# Fitting a nanobody to a greasy groove ringed with acid

Some protein surfaces ask a binder for two things at once. This one has a nonpolar patch that rewards close, oily contact, and around it sits a scatter of acidic side chains that punish the wrong charge and leave buried polar groups in need of partners. A binder has to satisfy both, using loops that must also hold their own shape.

The target is 8-oxo-dGTP diphosphatase from Mycoplasmatota, an enzyme that breaks down an oxidized DNA building block before it can be copied into the genome. The binder is a nanobody, a single antibody domain that makes contact mainly through three loops, CDR1, CDR2 and CDR3. The structures and the binding outcomes described here were all computed by a structure prediction model; none was measured in a laboratory.

Target sequence: MMIFKYTLVFIKCEDEILLINREKPSWMGRWNGIGGRIEDGETPDECAKRELFEETGMVVDDLQCLAKVGWIISDDYETLGGMYCYLGEIDHSKKIHTPVKTDEGIIDWKKISWIMDEENTGIPDNIPTFLPGMLVGDYKTYLCKYLHKFDLLGETIEHSLEFPDIKIK

Starting nanobody: QVQLVESGGGLVQAGGSLRLSCTASGRTFSIFIMAWFRQAPGKEREFLATVFWANGRAYYMDSVKGRFTISRDKGKNTVYLQMDSLKPEDTAVYYCTAVLAGTIGGQYWGQGTQVTVSS

Computed backbone of the complex, before any changes:
């Protein structure tokens, strides 16, 4: 599937999720999940595990794909993109100490209450839309519609069970 | 480790209201989220609403936003679903679920309560 070219990984420990604030221009300035682009010949599951290990050194055996999240800007189908979203959980005894500076940016544990706060501008706008379903095991495919590409994560977030012209299994 | 018991289901006419309750017992101090799902005959299970246990903040799926209200009472270990403006399409078995913090695989389900909305 050409549009789902990325993975996003949330690792949960108790009421916190490990996030990264990237230092590279592509996604700088907001806390997001671990993840990256799926490489040629790599499955989404393999990518999720690889990115988690590369970014944090962690190995979590039971990563579950619990959402797919797509985006479109100004209803322009040439802007379609998307990611497979994973949730894993670790026991407190395996919790790494943070914050930690890495080559990709700073990783830190963030309270889910902080992530979900409507006033929070430190995370991508779409996370509060799809994270609740993931936390209760409700798999869905979401479409995030953005009005302007200069406002990269848009002013309007919307979710759906399907994309136009995309088979959802 | 956590047992969930739903109550408050029944028969109601279209346009009416019901309030469902789900009471948790056992190791309830680690409850992180409680949520409501429903399943109509021949349909897949549908996520409806969730509430974060610590702060009471609620999130709703579009299908029920504006008609249903989820809330919780920590002192009674109970989550509620207030259902207003009921439609025949709301006929289903309603399930509550609890997700525990800090425990891998710590999600528990109630047995369900039937809601039937007559036209």
């Amino acid at each position: 599937m050409m549009i789902f070219k990325y993975t996003l990984v949330f690792i949960k420990c108790e009421d916190e999720i490990l996030l990264i604030n990237r230092e590279k221009p592509s996604w700088m300035g907001r806390w997001n999940g671990i993840g990256g682009r799926i490489e040629d010949g790599e499955t989404p599951d393999e990518c999720a595990k690889r990115e988690l290990f590369e970014e944090t050194g962690m190995v979590v055996d039971d990563l579950q794909c619990l959402a797919k999240v797509g985006w479109i800007i100004s209803d322009d189908y040439e802007t379609l993109g998307g990611m497979y979203c994973y949730l894993g959980e670790i026991d407190h005894s395996k919790k790494i100490h943070t914050p930690v500076k890495t080559d990709e940016g700073i990783i830190d544990w963030k309270k889910i209450s902080w992530i979900m706060d409507e006033e929070n501008t430190g995370i991508p706008d779409n996370i509060p839309t799809f994270l609740p379903g993931m936390l209760v095991g409700d798999y869905k495919t979401y479409l995030c519609k953005y009005l302007h590409k200069f406002d990269l994560l848009g002013e309007t977030i919307e979710h759906s069970l399907e994309f136009p012209d995309i088979k959802i299994k | 480790q956590v047992q969930l018991v739903e109550s408050g289901g029944g028969l109601v006419q279209a346009g009416g209201s019901l309030r469902l309750s789900c009471t948790a017992s056992g190791r309830t101090f680690s409850i992180f989220i409680m949520a409501w799902f429903r399943q109509a005959p021949g349909k897949e299970r549908e996520f409806l609403a969730t509430v974060f246990w610590a702060n009471g903040r609620a999130y709703y799926m579009d299908s029920v936003k504006g008609r249903f209200t989820i809330s919780r009472d920590k002192g009674k270990n109970t989550v509620y679903l207030q259902m207003d403006s009921l439609k025949p399409e709301d006929t289903a078995v309603y399930y509550c679920t609890a997700v525990l913090a800090g425990t891998i695989g710590g999600q528990y389900w109630g047995q369900g309560t039937q809601v039937t909305v007559s036209s």

Residues are numbered straight along each chain as shown, not by an antibody numbering scheme.

On the target, Ile112, Met116, Pro132, Leu135 and Val136 form the nonpolar patch. Glu14, Asp15, Glu89, Asp91, Asp117 and Glu118 supply the negative charge, with Lys12 and Lys140 as positive exceptions. In the starting model, the nanobody covers the patch with Phe32 and Ile33 from CDR1, Phe52 and Tyr59 from CDR2, Val99 from CDR3, and the framework residues Phe37 and Phe47. Ile104 of CDR3 lies against the target's Glu89. Each variant below is compared with the parent sequence, meaning the best design up to that point.

**Variant 1.** Two neighbors in CDR1 change together: Phe32His and Ile33Val. In the parent sequence, Phe32 rests against the target's Lys12, Asp15 and Ile112, while Ile33 touches Leu135. Predicted binding is greatly reduced, and the parent sequence stays. The model no longer settles on a reliable placement, so there are no new contacts to read. Histidine is more polar than phenylalanine and may suit Ile112 less well, but the pair cannot be separated here.

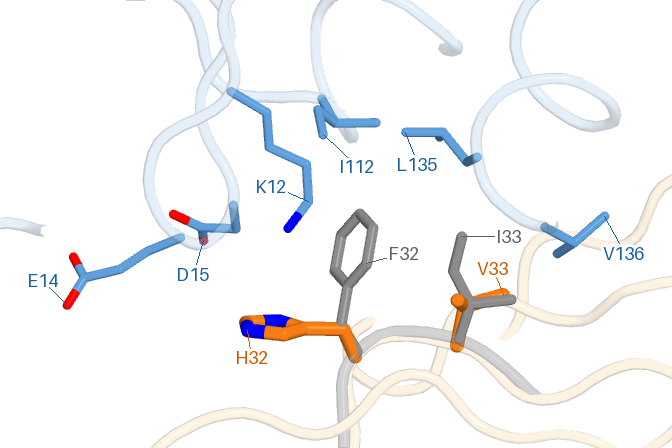
Phe32His and Ile33Val laid onto the earlier design's pose, with the old side chains in gray, the new ones in orange, and the target's Lys12, Glu14, Asp15, Ile112, Leu135 and Val136 in blue. Dashes in these pictures mark polar contacts in a single prediction; a bond that most other predictions lack is treated as absent in the text.

**Variant 2.** The mutation is Gly102Lys, in CDR3. Gly102 has no side chain to offer and only brushes the target's Glu14 and Glu89. Predicted binding is improved, and Lys102 is carried forward. The lysine now lies along Glu14, where its positive charge probably suits the acidic surroundings. Nearby, Ile104 gains contact with Asp91, and the backbone of Gly105 forms a hydrogen bond to Glu89.

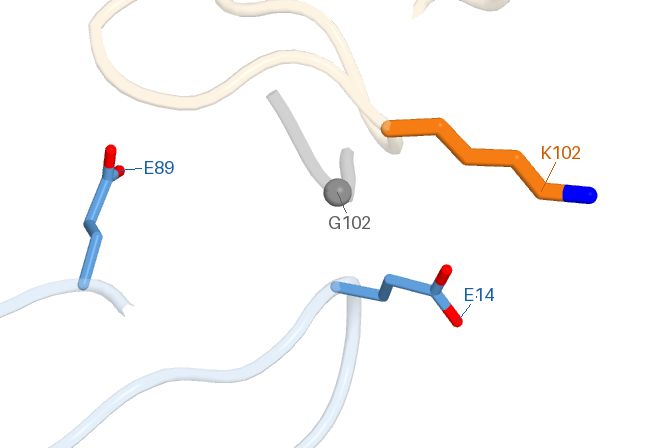
Gly102Lys beside the target's Glu14 and Glu89.

**Variant 3.** Two more CDR3 mutations arrive together, Leu100Met and Gly105Asp. Leu100 makes only slight contact with the target's Lys12, while Gly105 holds the backbone hydrogen bond to Glu89. The predicted effect is strongly negative, so the parent sequence is kept. No trustworthy pose remains to show what replaced those contacts. An aspartate next to Glu89 would place like charges close together, a plausible cause, though the leucine change may also contribute.

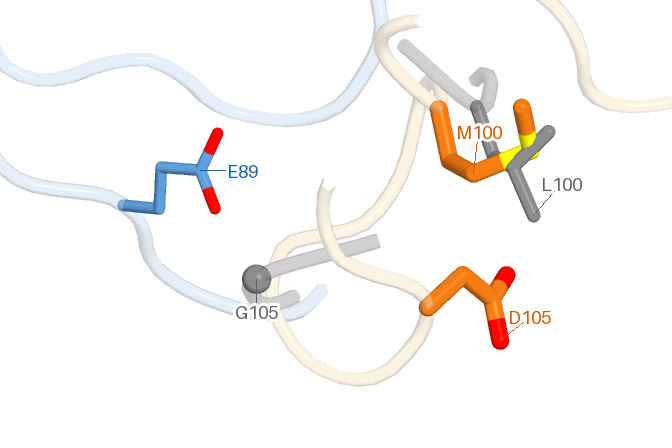
Gly105Asp and Leu100Met laid onto the earlier design's pose, near the target's Glu89.

**Variant 4.** Phe32Trp is tested alone. In the current parent sequence, Phe32 touches the target's Leu135 as well as Lys12, Asp15 and Ile112. The mutation is predicted to be severely deleterious, and Phe32 stays. The model gives no dependable arrangement for the tryptophan. Since the new side chain is also aromatic, its greater bulk is the likelier problem.

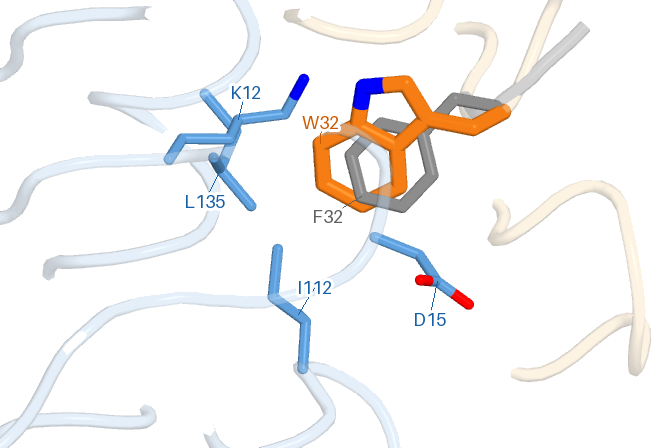
Phe32Trp laid onto the earlier design's pose, with the target's Lys12, Asp15, Ile112 and Leu135.

**Variant 5.** Phe32His returns, this time without a partner. The phenylalanine it replaces has the same four target neighbors: Lys12, Asp15, Ile112 and Leu135. Predicted affinity falls sharply, and the parent sequence is unchanged. Again the binding pose is too uncertain to yield contacts. This single mutation is enough for a large predicted loss, which fits the idea that a smaller, more polar ring is a poor substitute beside Ile112 and Leu135.

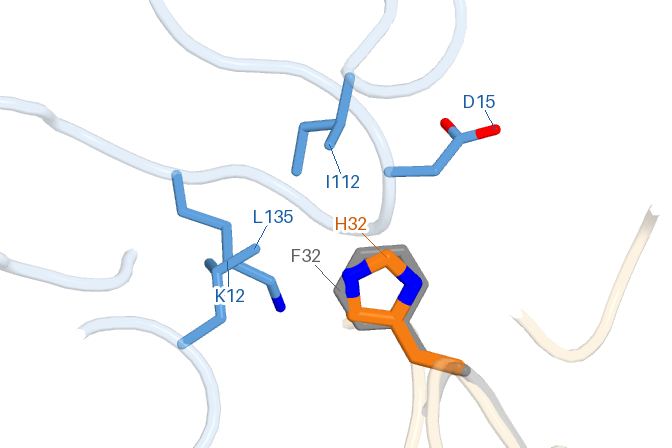
Phe32His laid onto the earlier design's pose, with the target's Lys12, Asp15, Ile112 and Leu135.

**Variant 6.** Ile33Trp in CDR1 is paired with Arg57Ala in CDR2. Ile33 sits against the target's Leu135 and Val136. Arg57 has only loose contact with Met116, Asp117 and Glu118. This variant is expected to be a much weaker binder, and neither mutation is kept. The model cannot place it with confidence. Tryptophan is far larger than isoleucine and may not fit, while alanine gives up a positive charge near two acids; the result does not say which matters more.

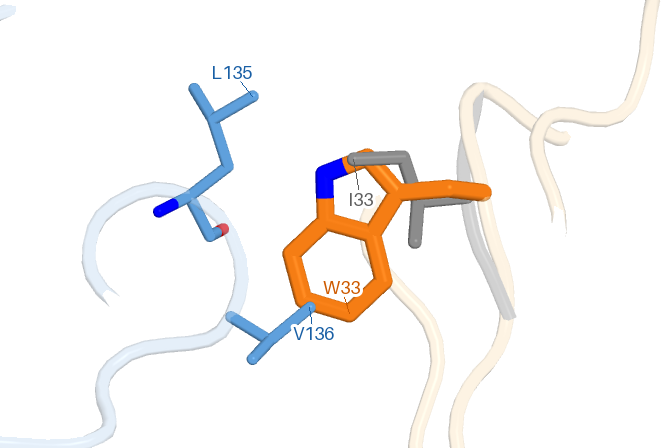
Ile33Trp laid onto the earlier design's pose, with the target's Leu135 and Val136.

**Variant 7.** Gln107Asn shortens a CDR3 side chain while keeping its amide group. Gln107 uses that side chain to hydrogen-bond to the backbone of the target's Val136. Predicted binding is much reduced, and glutamine remains in the parent sequence. No contact can be assigned to Asn107 with any confidence. Because the two residues differ mainly in length, the shorter one may simply fail to reach.

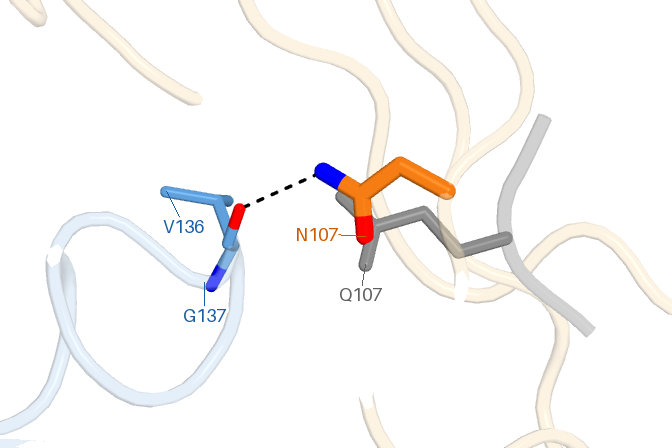
Gln107Asn near the target's Val136 and Gly137.

**Variant 8.** Ala101Asp puts a negative charge into CDR3. The alanine does little in the parent sequence beyond grazing the target's Glu14. The predicted effect is strongly negative, and Ala101 is retained. The model offers no firm pose for the aspartate. Repulsion from the acidic residues nearby is a reasonable inference.

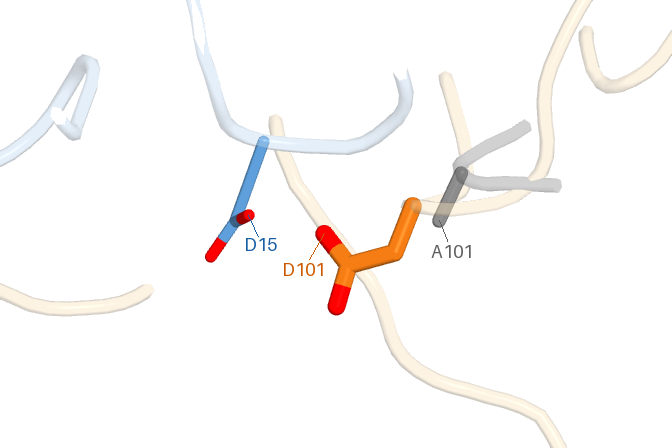
Ala101Asp near the target's Asp15.

**Variant 9.** Phe32Tyr in CDR1 is combined with Ile104Met in CDR3. Phe32 covers the target's Lys12, Asp15, Ile112 and Leu135, and Ile104 lies against Glu89, Ile90 and Asp91. Predicted affinity drops steeply, leaving the parent sequence in place. Neither new side chain has a contact that can be trusted. Tyrosine adds a polar hydroxyl and methionine a longer, more flexible chain; either could be unwelcome, and this variant cannot tell them apart.

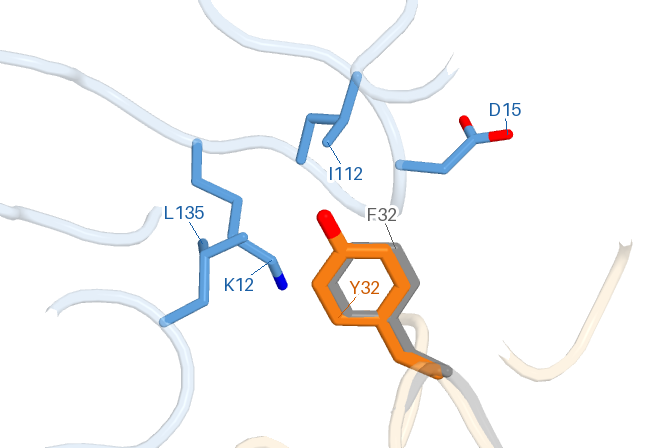
Phe32Tyr laid onto the earlier design's pose, with the target's Lys12, Asp15, Ile112 and Leu135.

**Variant 10.** Val99Met is a single mutation at the base of CDR3, where Val99 meets the target's Val136. It is predicted to be highly deleterious, so the valine stays. The modelled complex is no longer well defined. Both side chains are nonpolar, so the difference probably lies in methionine's greater length.

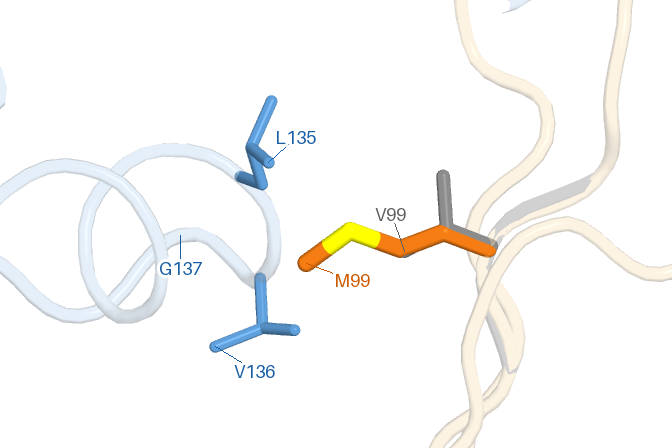
Val99Met laid onto the earlier design's pose, with the target's Leu135, Val136 and Gly137.

**Variant 11.** Tyr59Trp in CDR2 comes with Ala101Pro in CDR3. Tyr59 rests on the target's Met116 and uses its side chain to hydrogen-bond to that residue's backbone. Ala101 just grazes Glu14. This variant is expected to bind far less well than the parent sequence, which is kept. With no reliable pose, the new contacts are unknown. Proline restricts the backbone and could disturb CDR3, but the tryptophan was changed at the same time, so the cause stays open.

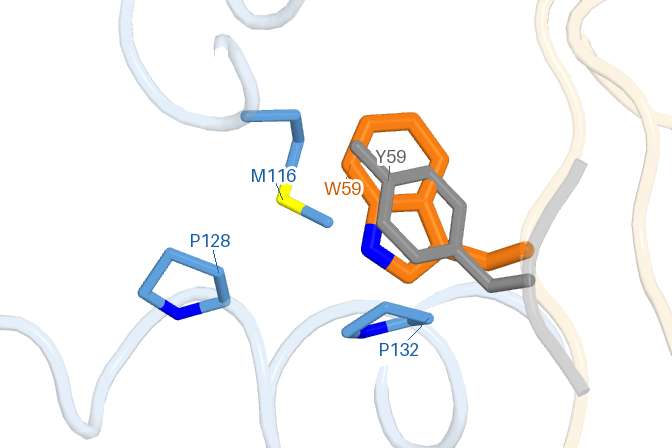
Tyr59Trp near the target's Met116, Pro128 and Pro132.

**Variant 12.** Tyr59Gly removes a whole side chain from CDR2, while Gly105His adds one to CDR3. The parent sequence has Tyr59 contacting and hydrogen-bonding to the target's Met116, and the backbone of Gly105 hydrogen-bonding to Glu89. Predicted binding is greatly reduced, and both original residues stay. The model finds no stable answer for the pair. Glycine cannot supply the tyrosine's aromatic contact or its side-chain hydrogen bond, though the histidine may share the blame.

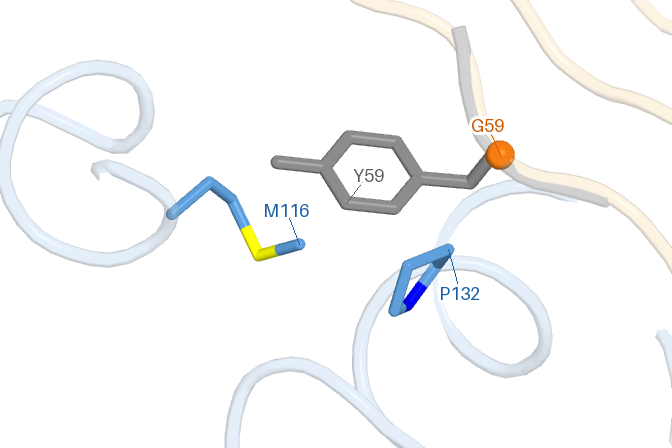
Tyr59Gly laid onto the earlier design's pose, with the target's Met116 and Pro132.

**Variant 13.** Phe32Thr and Arg57Tyr are introduced together. Phe32 still spans the target's Lys12, Asp15, Ile112 and Leu135; Arg57 still has only light contact with Met116, Asp117 and Glu118. The combination is predicted to be strongly deleterious and is not carried forward. Nothing firm can be said about where the new side chains go. Threonine is much smaller than phenylalanine and has no aromatic ring, a likely loss at this spot, but the change at position 57 is not ruled out.

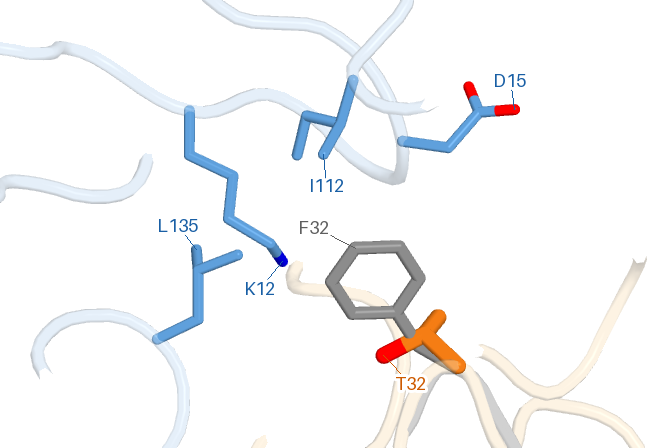
Phe32Thr laid onto the earlier design's pose, with the target's Lys12, Asp15, Ile112 and Leu135.

**Variant 14.** Tyr59Glu swaps an aromatic residue for an acidic one, with no second mutation. As before, Tyr59 lies on the target's Met116 and hydrogen-bonds to its backbone. Predicted affinity falls a long way, and the tyrosine is retained. The glutamate has no confidently modelled contacts. A charged side chain is a poor match for Met116, which probably accounts for at least part of the loss.

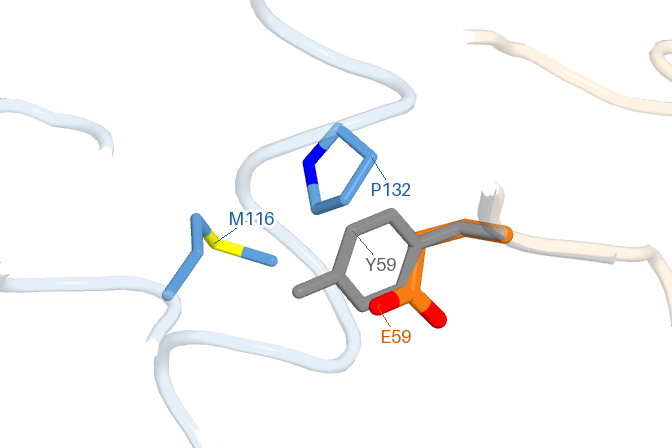
Tyr59Glu laid onto the earlier design's pose, with the target's Met116 and Pro132.

**Variant 15.** Two adjacent CDR3 residues become valine: Thr103Val and Ile104Val. Thr103 makes slight contact with the target's Glu89, and Ile104 lies against Glu89, Ile90 and Asp91. Predicted binding is improved, and both valines join the parent sequence. Val103 still only skims Glu89. Val104 keeps Glu89 and Asp91 but not Ile90, and in CDR1 Ile33 loses its contact with Leu135. The contacts therefore do not explain the gain, and the two mutations cannot be credited separately.

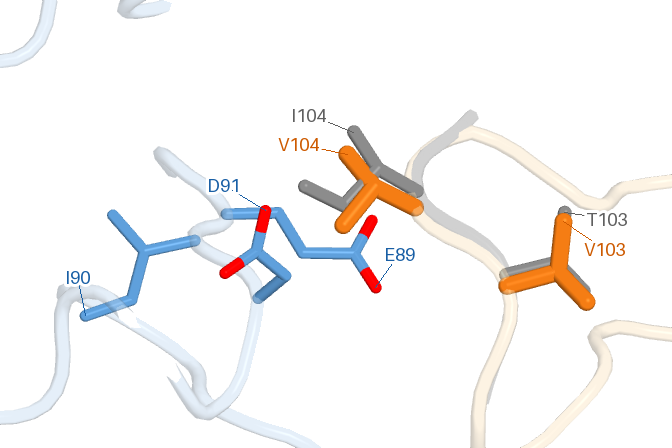
Ile104Val and Thr103Val near the target's Glu89, Ile90 and Asp91.

**Variant 16.** Ile33Thr in CDR1 is joined by Ala54Asp in CDR2. Ile33 now touches only the target's Val136, and Ala54 has no steady contact at all. The pair is predicted to be beneficial, and both mutations are carried forward. Thr33 makes just a faint contact with Val136, while Asp54 sits close to the target's Asp15, a pairing of like charges that would normally count against it. The listed contacts give no clear reason for the improvement, nor do they show which mutation brings it.

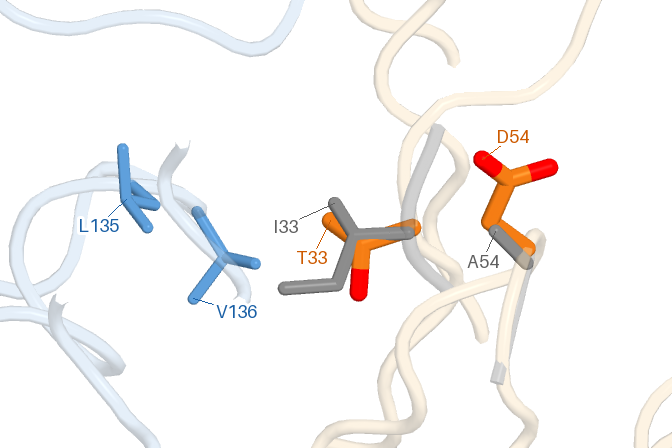
Ile33Thr and Ala54Asp, with the target's Leu135 and Val136.

**Variant 17.** Arg57Lys and Tyr59Trp alter CDR2 together. Arg57 lightly touches the target's Met116, Asp117 and Glu118. Tyr59 contacts Met116 and Pro132 and hydrogen-bonds to the backbone of Met116. Predicted binding is essentially unchanged, so the parent sequence stands and neither mutation is adopted. Lys57 has no steady contact. Trp59 loses the hydrogen bond but keeps Met116 and Pro132 and adds Thr129, so its aromatic surface may make up for the missing bond.

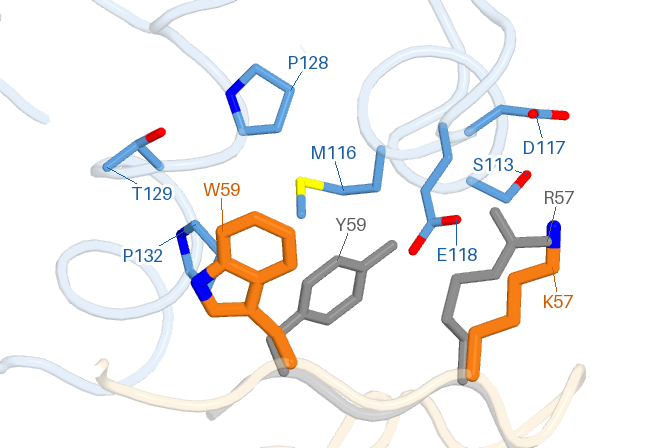
Tyr59Trp and Arg57Lys near the target's Ser113, Met116, Asp117, Glu118, Pro128, Thr129 and Pro132.

**Variant 18.** Phe32Tyr appears again, now with Thr50Tyr in CDR2. Phe32 keeps its place against the target's Lys12, Asp15, Ile112 and Leu135, and Thr50 has marginal contact with Pro132 and Val136. This variant is expected to be a far weaker binder, and the parent sequence is retained. The model does not commit to a pose. Replacing threonine with a much larger tyrosine may cause crowding, but the mutation at position 32 prevents a clean reading.

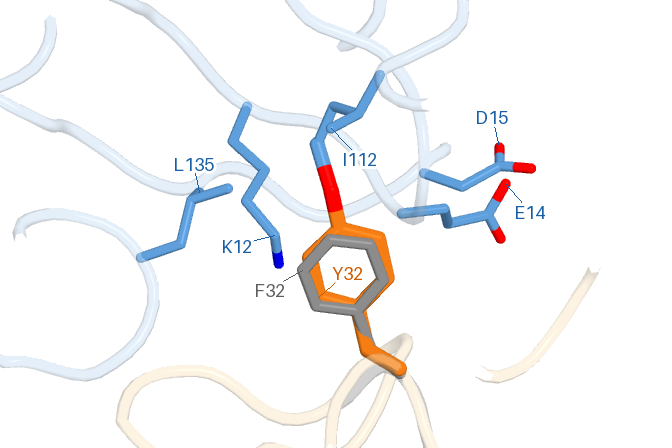
Phe32Tyr near the target's Lys12, Glu14, Asp15, Ile112 and Leu135.

The best design overall is the one from variant 16. It differs from the starting nanobody by Ile33Thr, Ala54Asp, Gly102Lys, Thr103Val and Ile104Val, and it is predicted to bind far better than that start.

Final nanobody: QVQLVESGGGLVQAGGSLRLSCTASGRTFSIFTMAWFRQAPGKEREFLATVFWDNGRAYYMDSVKGRFTISRDKGKNTVYLQMDSLKPEDTAVYYCTAVLAKVVGGQYWGQGTQVTVSS

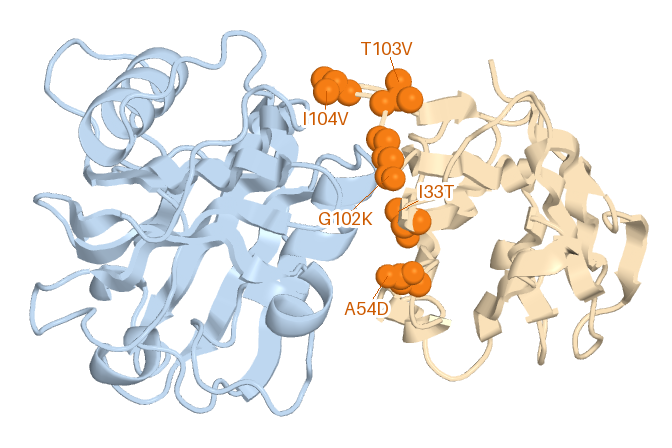
The whole final complex, with the target in pale blue, the nanobody in pale orange, and the side chains that differ from the start as orange spheres.

## What this target wants from a binder

The predictions favor an aromatic, nonpolar anchor at binder position 32, facing the target's Ile112 and Leu135. Phenylalanine is the only residue that holds up there. Histidine and tryptophan each fail alone, while tyrosine and threonine were seen only in failing pairs, so the case against those two is weaker.

Position 59 also favors an aromatic residue, set against Met116 and Pro132. Glutamate alone is strongly disfavored. Tryptophan looks tolerable when paired with Arg57Lys, which shifts some suspicion for its earlier failure onto Ala101Pro without proving it.

In CDR3, the predictions favor a compact valine at 99 and a glutamine at 107 long enough to hydrogen-bond to the backbone of Val136. Valine also works at 104, although its benefit came jointly with Thr103Val. Glycine at 105 is the safer choice, since both replacements failed, each alongside another mutation.

Charge matters near Glu14: lysine at 102 is favored, and aspartate at 101 is to be avoided. That is not a ban on acids everywhere, because Ala54Asp belongs to an improving pair despite its closeness to Asp15. Position 33 accepts threonine in that same pair, so filling it with a larger nonpolar group does not appear necessary.

Phe37, Phe47, Phe52 and Met61 also contribute modelled contacts in the final design, but none was varied, so their importance remains untested.